# Mutational analysis of a minibinder against 8-oxo-dGTP diphosphatase

The target was 8-oxo-dGTP diphosphatase from Myxococcota.

Target sequence: MSEQTRKRTLVVAGLMAQDGRVLITQRRADQALPLQWEFPGGKVESGEAPTAALARELTEEIGVTVEVGRIWEVLFHAYPAFDLVMLVYACRIVSGEPRAVEVADVQWVETTRLHEWDILPADRPLVERLVAEGVP

Starting binder sequence: RRDYEPDPETERIIELLYEMARYAKKHGEEETVKKYRKKFKEKFGLDIPPEVLLRMLRLAIRKLER

In silico complex, binder last:
Amino acid sequence: MSEQTRKRTLVVAGLMAQDGRVLITQRRADQALPLQWEFPGGKVESGEAPTAALARELTEEIGVTVEVGRIWEVLFHAYPAFDLVMLVYACRIVSGEPRAVEVADVQWVETTRLHEWDILPADRPLVERLVAEGVP
Amino acid sequence: RRDYEPDPETERIIELLYEMARYAKKHGEEETVKKYRKKFKEKFGLDIPPEVLLRMLRLAIRKLER
Repeated sequence: MSEQTRKRTLVVAGLMAQDGRVLITQRRADQALPLQWEFPGGKVESGEAPTAALARELTEEIGVTVEVGRIWEVLFHAYPAFDLVMLVYACRIVSGEPRAVEVADVQWVETTRLHEWDILPADRPLVERLVAEGVP
Repeated sequence: RRDYEPDPETERIIELLYEMARYAKKHGEEETVKKYRKKFKEKFGLDIPPEVLLRMLRLAIRKLER
């Protein structure tokens, strides 16, 4: 009963780090919040474990196979229309090279330069932590 | 693909966060983090590092005080 009067969303995101850089992807022009940058990931589907959802999304979006590690961060945000929980996992690329498959672009960015990129508001607390603490 | 849609499981995760915050007011942060790491893993399969869960706990406590 109460759950139908509240809107909530569970998403997963991958944090891939190499040489002080992290991987971000650009949303397509035909999506909400078009052409903004984010940490790649997506919604967990029914019956799907969060780590499996993340591995699937990274293959679909940027063509890589990853080993999903530990949760590095959890972001919680209450929007007027819905609540968001985002599980951020540290990931290691084990196969493939990142490329723009279902995203507009893919870039490795030094953590100290992340503020120069048009990052989605929901992801900005993750950027703040990366700038303060460095990569995992 | 961060298409945000309603999800009942997210509501239950948020409810557990606030339960955890209320528990911490009675039992302190250290005991609470140990107890609720197990609960998040058992209920949702979420293996949250203790330092991350502590940050979530402190945020939830602040929201209860508002």

All structures and binding outcomes described here were computed, and none rests on an experimental measurement.

## 1. P49S

The mutation P49S, in a binder loop, ranked worse than the starting design. Neither sequence could be placed on the target with confidence, so no contacts were available to explain the difference. The starting design remained the incumbent, the best design so far and the parent of the next mutant.

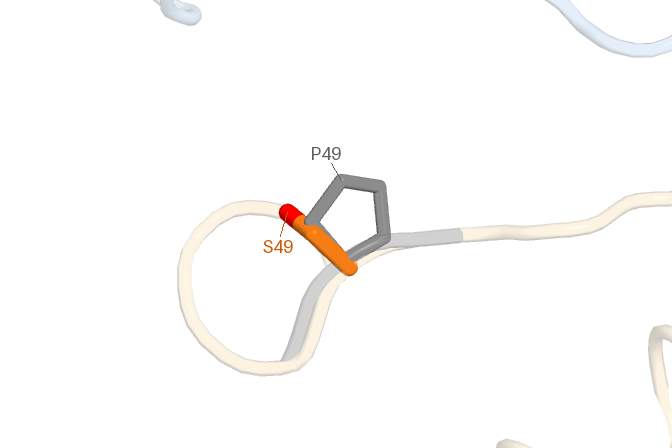
P49S with the old binder superposed on the new pose, the old side chain in gray and the new in orange; target residues, blue in close-ups, are here too distant to be drawn. Here and below, any dashes link polar atoms that lie close in one sampled model; some don't hold up in repeat predictions, and the text doesn't count them.

## 2. P6K

The mutant P6K, altered in the loop before helix 1, ranked better and became the incumbent. The binder now had a defined position, with its Lys6 lightly touching target Arg6, Lys7 and Arg8. Such marginal contacts between positive residues hardly explained the gain. Removing the proline may instead have freed the backbone to lie along the target.

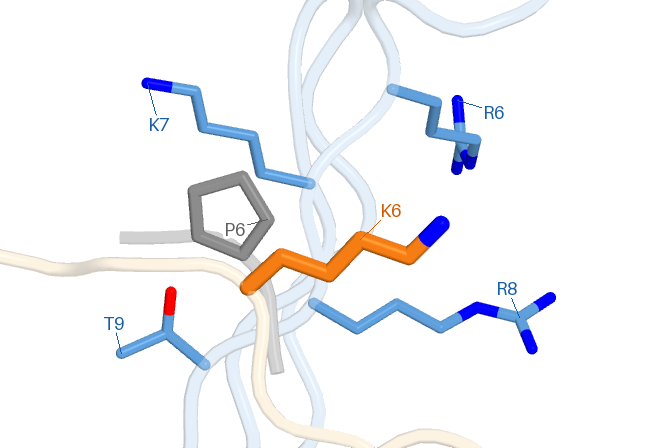
P6K with target Arg6, Lys7, Arg8 and Thr9.

## 3. T10Q

T10Q, in helix 1, was predicted to be deleterious and was discarded. Binder Thr10 had rested against the target strand formed by Arg8, Thr9 and Leu10, hydrogen bonding to the Leu10 backbone. With glutamine, the binder's placement became uncertain. A short hydroxyl-bearing side chain probably suited this close approach better than a long amide.

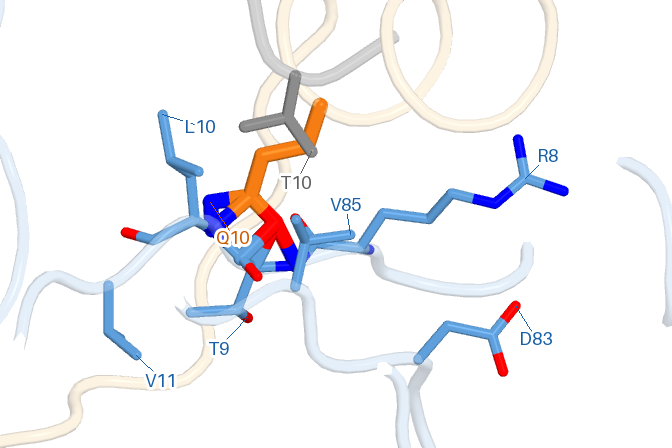
T10Q with target Arg8 to Val11, Asp83 and Val85.

## 4. E15I

Further along helix 1, E15I was predicted to be neutral, and the incumbent was kept. Binder Glu15 had only grazed target Arg8, so there was apparently little to lose. The isoleucine made no consistent contact, while binder Lys6 gained packing against target Thr5 without evident benefit.

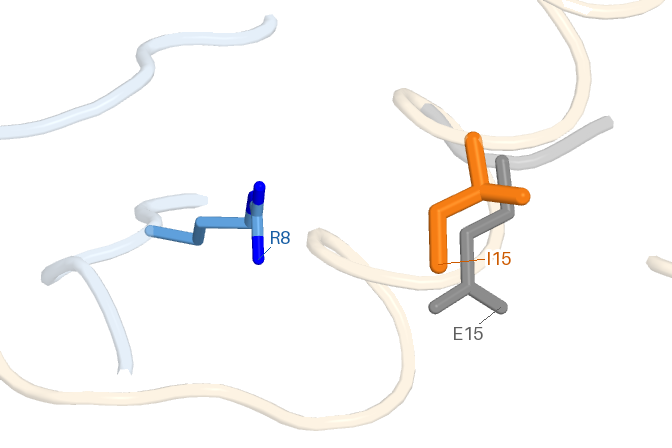
E15I with target Arg8.

## 5. Y18F

The helix 1 mutant Y18F was inferior by the score and was set aside. Binder Tyr18 had made only glancing contact with target Phe76, yet removing its hydroxyl left the complex without a reliable arrangement. The hydroxyl seemed to matter, although the contacts in this incumbent did not show why.

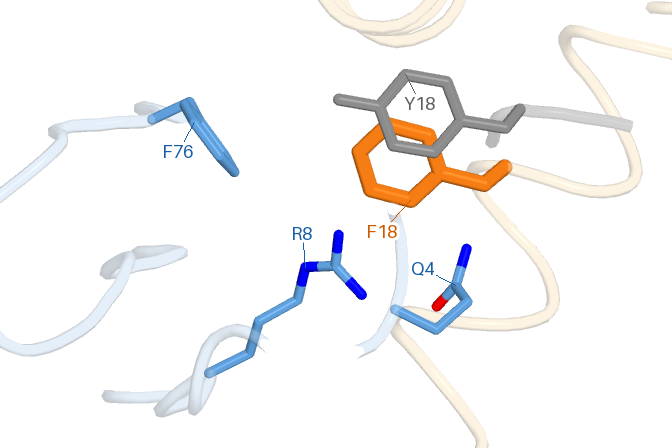
Y18F with target Gln4, Arg8 and Phe76.

## 6. M56V

M56V, in helix 3, gave much higher predicted affinity and joined P6K in the incumbent. Both methionine and valine packed against target Val74, and the changes in contact lay elsewhere. Binder Glu15 gained a salt bridge to target Arg8, and binder Tyr18 a hydrogen bond to target Asp83, while binder Lys63 left target Phe76. The compact valine may have preserved the hydrophobic contact while letting helix 1 settle more favorably.

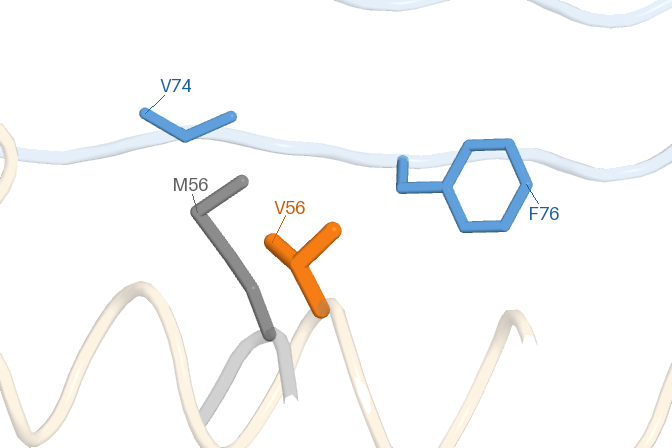
M56V with target Val74 and Phe76.

## 7. L46K

The loop mutant L46K ranked far worse and was rejected. Binder Leu46 had lain against the hydrophobic target residues Ile71 and Leu87. In a shifted pose, the lysine instead met target Thr51, Gly69, Arg70 and Tyr89 and hydrogen bonded to the Val68 backbone.

Binder Ile48 also lost its packing on target Val74. New contacts from binder Arg2 to target Glu38 and Phe39, and from binder Tyr4 to target Phe82, did not compensate. The nonpolar patch probably could not accommodate a charge.

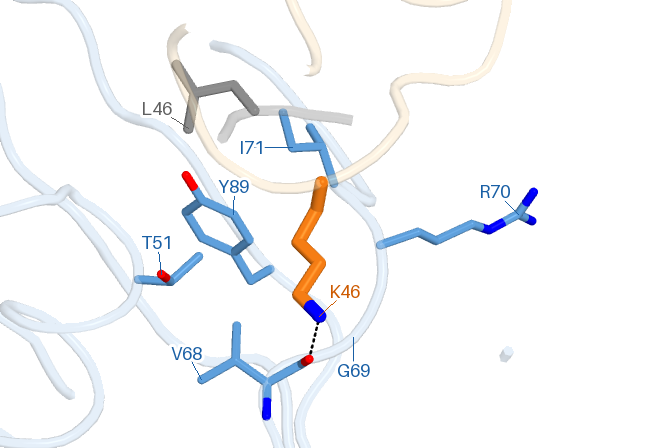
L46K, with the old binder superposed on the new pose, beside target Thr51, Val68 to Ile71 and Tyr89.

## 8. Y18H

With Y18H in helix 1, predicted affinity was much lower, and tyrosine was retained. Binder Tyr18 had packed against target Phe76 and Asp83 and hydrogen bonded to the latter. Histidine merely brushed target Arg8, the binder shifted, and its Lys63 lost contact with target Ala78. Although histidine can form hydrogen bonds, it probably lacked the reach to replace tyrosine.

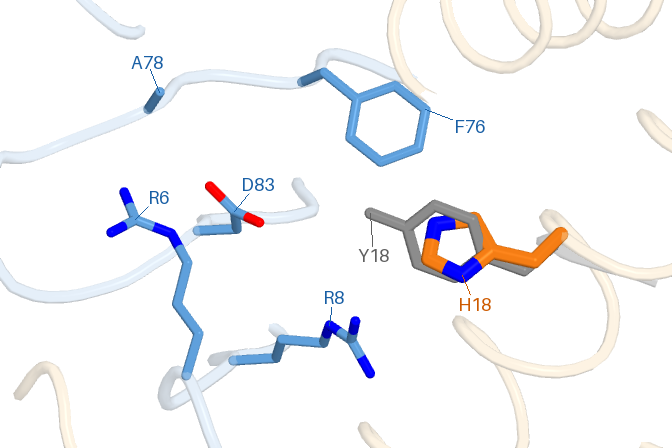
Y18H with target Arg6, Arg8, Phe76, Ala78 and Asp83.

## 9. D47I

The loop mutant D47I ranked about level with the incumbent and was not adopted. Aspartate and isoleucine alike made only marginal contact with target Ile71. Unlike its neighbor Leu46, binder residue 47 appeared too peripheral for its charge or hydrophobicity to matter much.

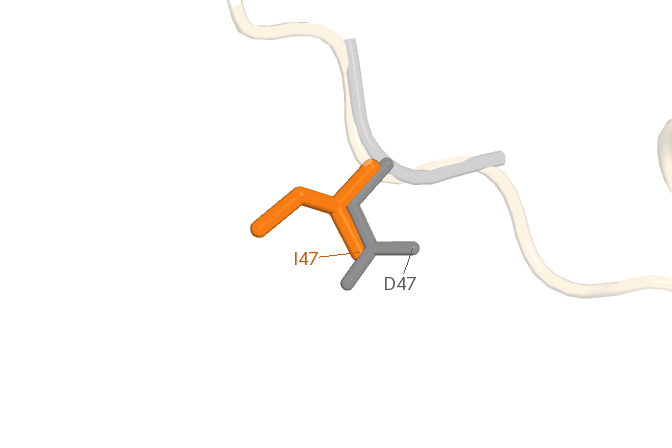
D47I, with no target residue near enough to be drawn.

## 10. Y18F/V56W

The double mutant Y18F/V56W, spanning helices 1 and 3, was far inferior by the score and was discarded. In the incumbent, binder Tyr18 engaged target Phe76 and Asp83, and binder Val56 lay against target Val74. The mutant had no dependable placement. Phenylalanine lacked the hydroxyl that bonded to Asp83, and tryptophan may have crowded Val74. Because Y18F alone had been deleterious in an earlier background, the tryptophan's share of the loss was unknown.

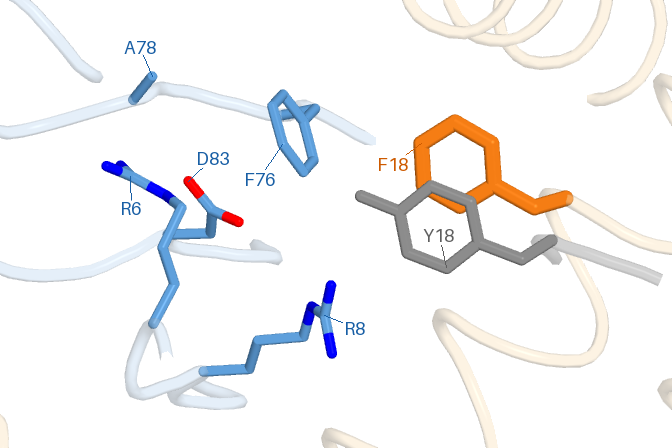
Y18F with target Arg6, Arg8, Phe76, Ala78 and Asp83.

## 11. V52E

V52E, in helix 3, was predicted to be strongly deleterious, and the incumbent stood. Binder Val52 had packed against target Glu73 and Val74, whereas the mutant could not be positioned reliably. Glutamate probably both removed a nonpolar contact and brought a negative charge against target Glu73.

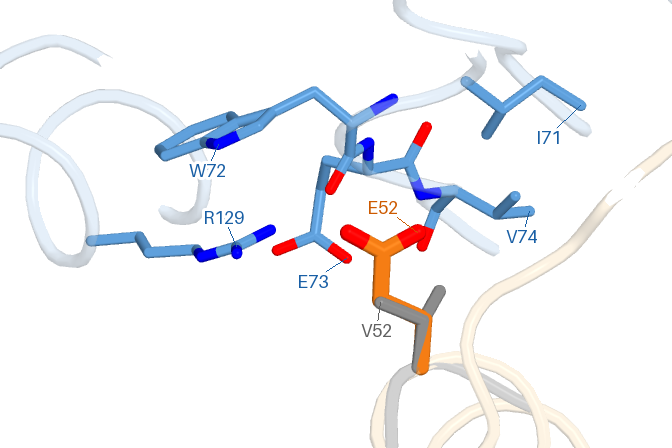
V52E, superposed on the earlier design's pose, with target Ile71 to Val74 and Arg129.

## 12. E11Y/L59Y

The double mutant E11Y/L59Y, spanning helices 1 and 3, was superior by the score, and both mutations were carried forward. Binder Glu11 had formed a salt bridge with target Arg8. Tyr11 instead packed against target Lys7 and Arg8 and hydrogen bonded to the backbone of Arg6 and Arg8, with its own backbone also bonding to Arg8.

Binder Leu59 had contacted target Phe76. Tyr59 kept that contact, extended to target His77 and Ala78, and hydrogen bonded to the Ala78 backbone. The pose shifted, and binder Ile14 gained packing against target Phe76. Tyrosine can suit exposed strands by pairing a broad ring with a polar tip, but this mutant could not show which mutation produced the gain.

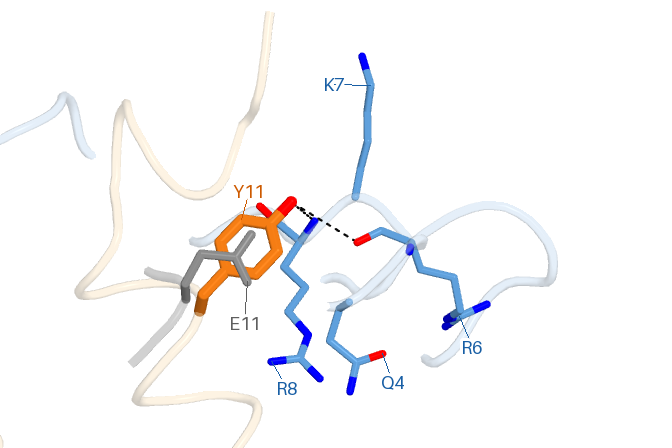
E11Y with target Gln4, Arg6, Lys7 and Arg8.

## 13. Y18I

The helix 1 mutant Y18I ranked worse and was not kept. Binder Tyr18 had packed against target Arg8, Phe76 and Asp83 while hydrogen bonding to Asp83. Isoleucine only skimmed Arg8, and binder Tyr11 lost its packing on target Lys7. Together with the phenylalanine and histidine results, this suggested that position 18 needed both the ring and the hydroxyl of tyrosine.

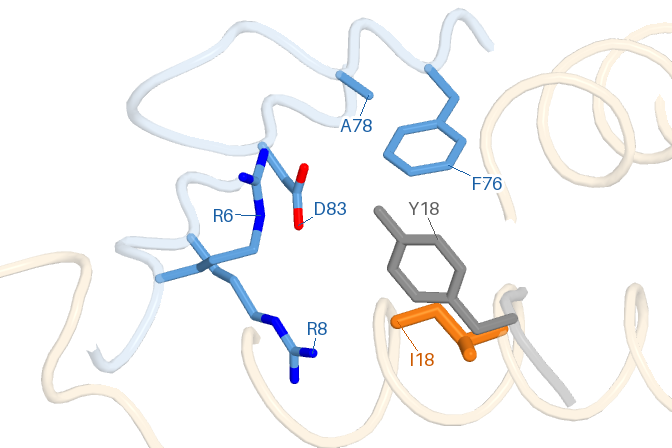
Y18I with target Arg6, Arg8, Phe76, Ala78 and Asp83.

## 14. I14W/E15N

The adjacent helix 1 mutations I14W/E15N gave much lower predicted affinity, and neither was retained. Binder Ile14 had sat among target Arg8, Phe76, Asp83 and Val85. Tryptophan kept these partners, adding target Leu84 and a hydrogen bond to the Thr9 backbone. Binder Asn15 lost the glutamate's salt bridge to target Arg8, touching that residue and Gln4 only faintly.

Binder Tyr18 gained a hydrogen bond to target Arg8, but binder Tyr11 lost its packing on target Lys7, its bond to the Arg6 backbone and its own backbone bond to Arg8. The added bulk, the lost charge or both may have been responsible.

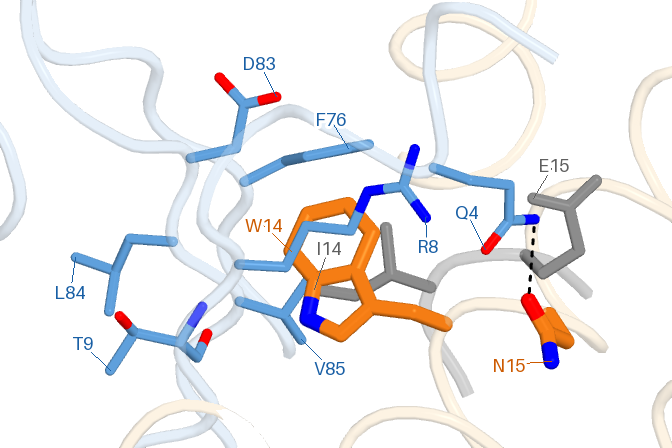
I14W/E15N with target Gln4, Arg8, Thr9, Phe76 and Asp83 to Val85.

## 15. R55E

The charge reversal R55E, in helix 3, ranked far worse and was rejected. Binder Arg55 had formed a salt bridge with target Glu73, despite lying near the positive target Arg129. Glutamate might in principle have paired with Arg129, but no well-defined complex emerged. As with V52E, repulsion from target Glu73 was a plausible cause.

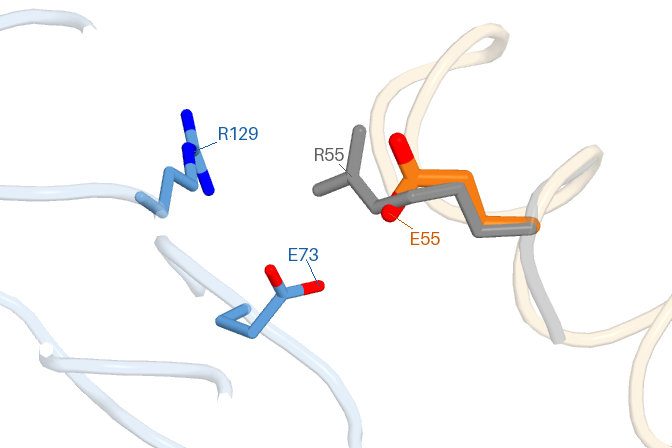
R55E, superposed on the earlier design's pose, with target Glu73 and Arg129.

## 16. Y11D

Y11D, in helix 1, was predicted to be neutral, so tyrosine stayed. The packing and backbone hydrogen bonds of binder Tyr11 along target Arg6 to Arg8 gave way to a salt bridge with Arg8, like that of the original glutamate. The two modes of contact appeared comparable. This hinted that L59Y had supplied much of the gain from E11Y/L59Y, although it was never tested alone.

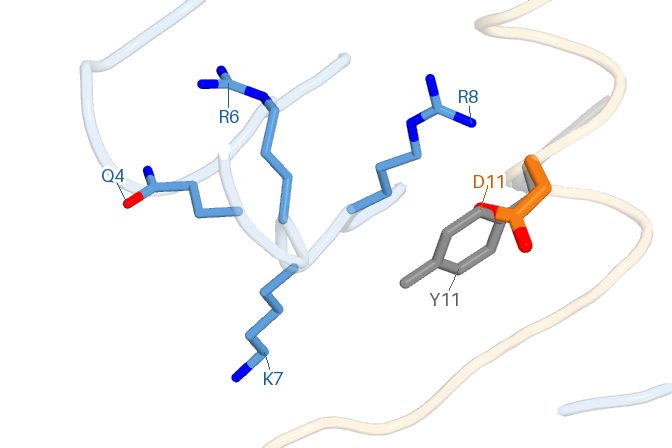
Y11D with target Gln4, Arg6, Lys7 and Arg8.

## 17. I14L/V52E

The mutant I14L/V52E, altered in helices 1 and 3, was far inferior by the score and was discarded. Binder Ile14 had contacted target Arg8, Phe76, Asp83 and Val85, and binder Val52 had contacted target Glu73 and Val74. The mutant's position on the target was unresolved. V52E alone had done the same in an earlier background and could account for the result, leaving the effect of I14L undetermined.

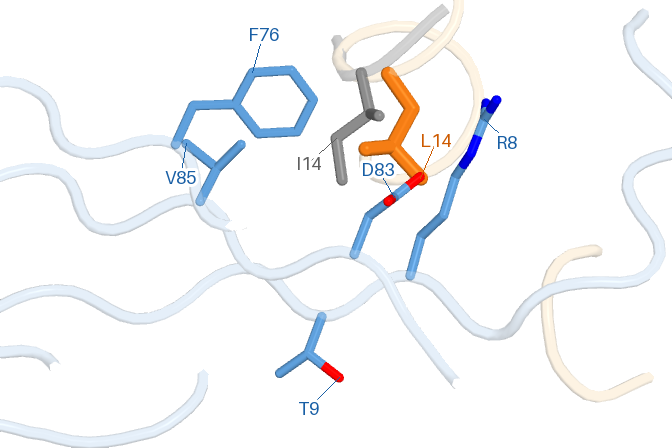
I14L, superposed on the earlier design's pose, with target Arg8, Thr9, Phe76, Asp83 and Val85.

## The final design and the target's preferences

The best design was P6K/E11Y/M56V/L59Y, which ranked far better than the start and had a confidently predicted interface.

Final binder sequence: RRDYEKDPETYRIIELLYEMARYAKKHGEEETVKKYRKKFKEKFGLDIPPEVLLRVLRYAIRKLER

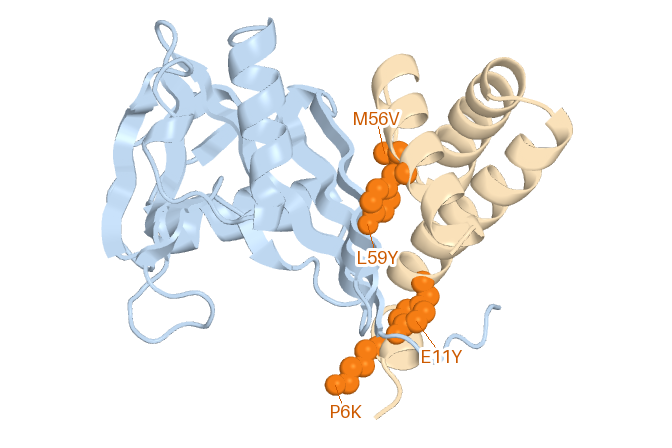
The final complex, with the target in pale blue, the binder in pale orange and side chains differing from the start as orange spheres.

The predictions favored a binder that covered the target's hydrophobic strand surface. Binder Leu46, Ile48, Pro49 and Val52 lay over the patch formed by target Ile71, Val74 and Leu87, while binder Ile14, Leu17, Tyr18, Val56, Tyr59 and Ala60 surrounded target Phe76. Nonpolar side chains were preferred at binder positions 46 and 52, and a compact valine at 56. Tyrosine at 59 had indirect support.

Among the binder's polar contacts, the predictions favored Thr10 against the target Leu10 backbone, Tyr18 reaching target Asp83, and Arg55 paired with target Glu73. Target Arg8 was engaged by binder Glu15 and by either tyrosine or aspartate at position 11. Lysine was preferred to proline at binder position 6, and position 47 tolerated isoleucine.

The predictions argued against lysine at binder position 46, serine at 49, glutamine at 10, any tested replacement of Tyr18, and negative charge at 52 or 55 beside target Glu73. Tryptophan at 14 or 56 also warranted caution, although each was examined only alongside another mutation.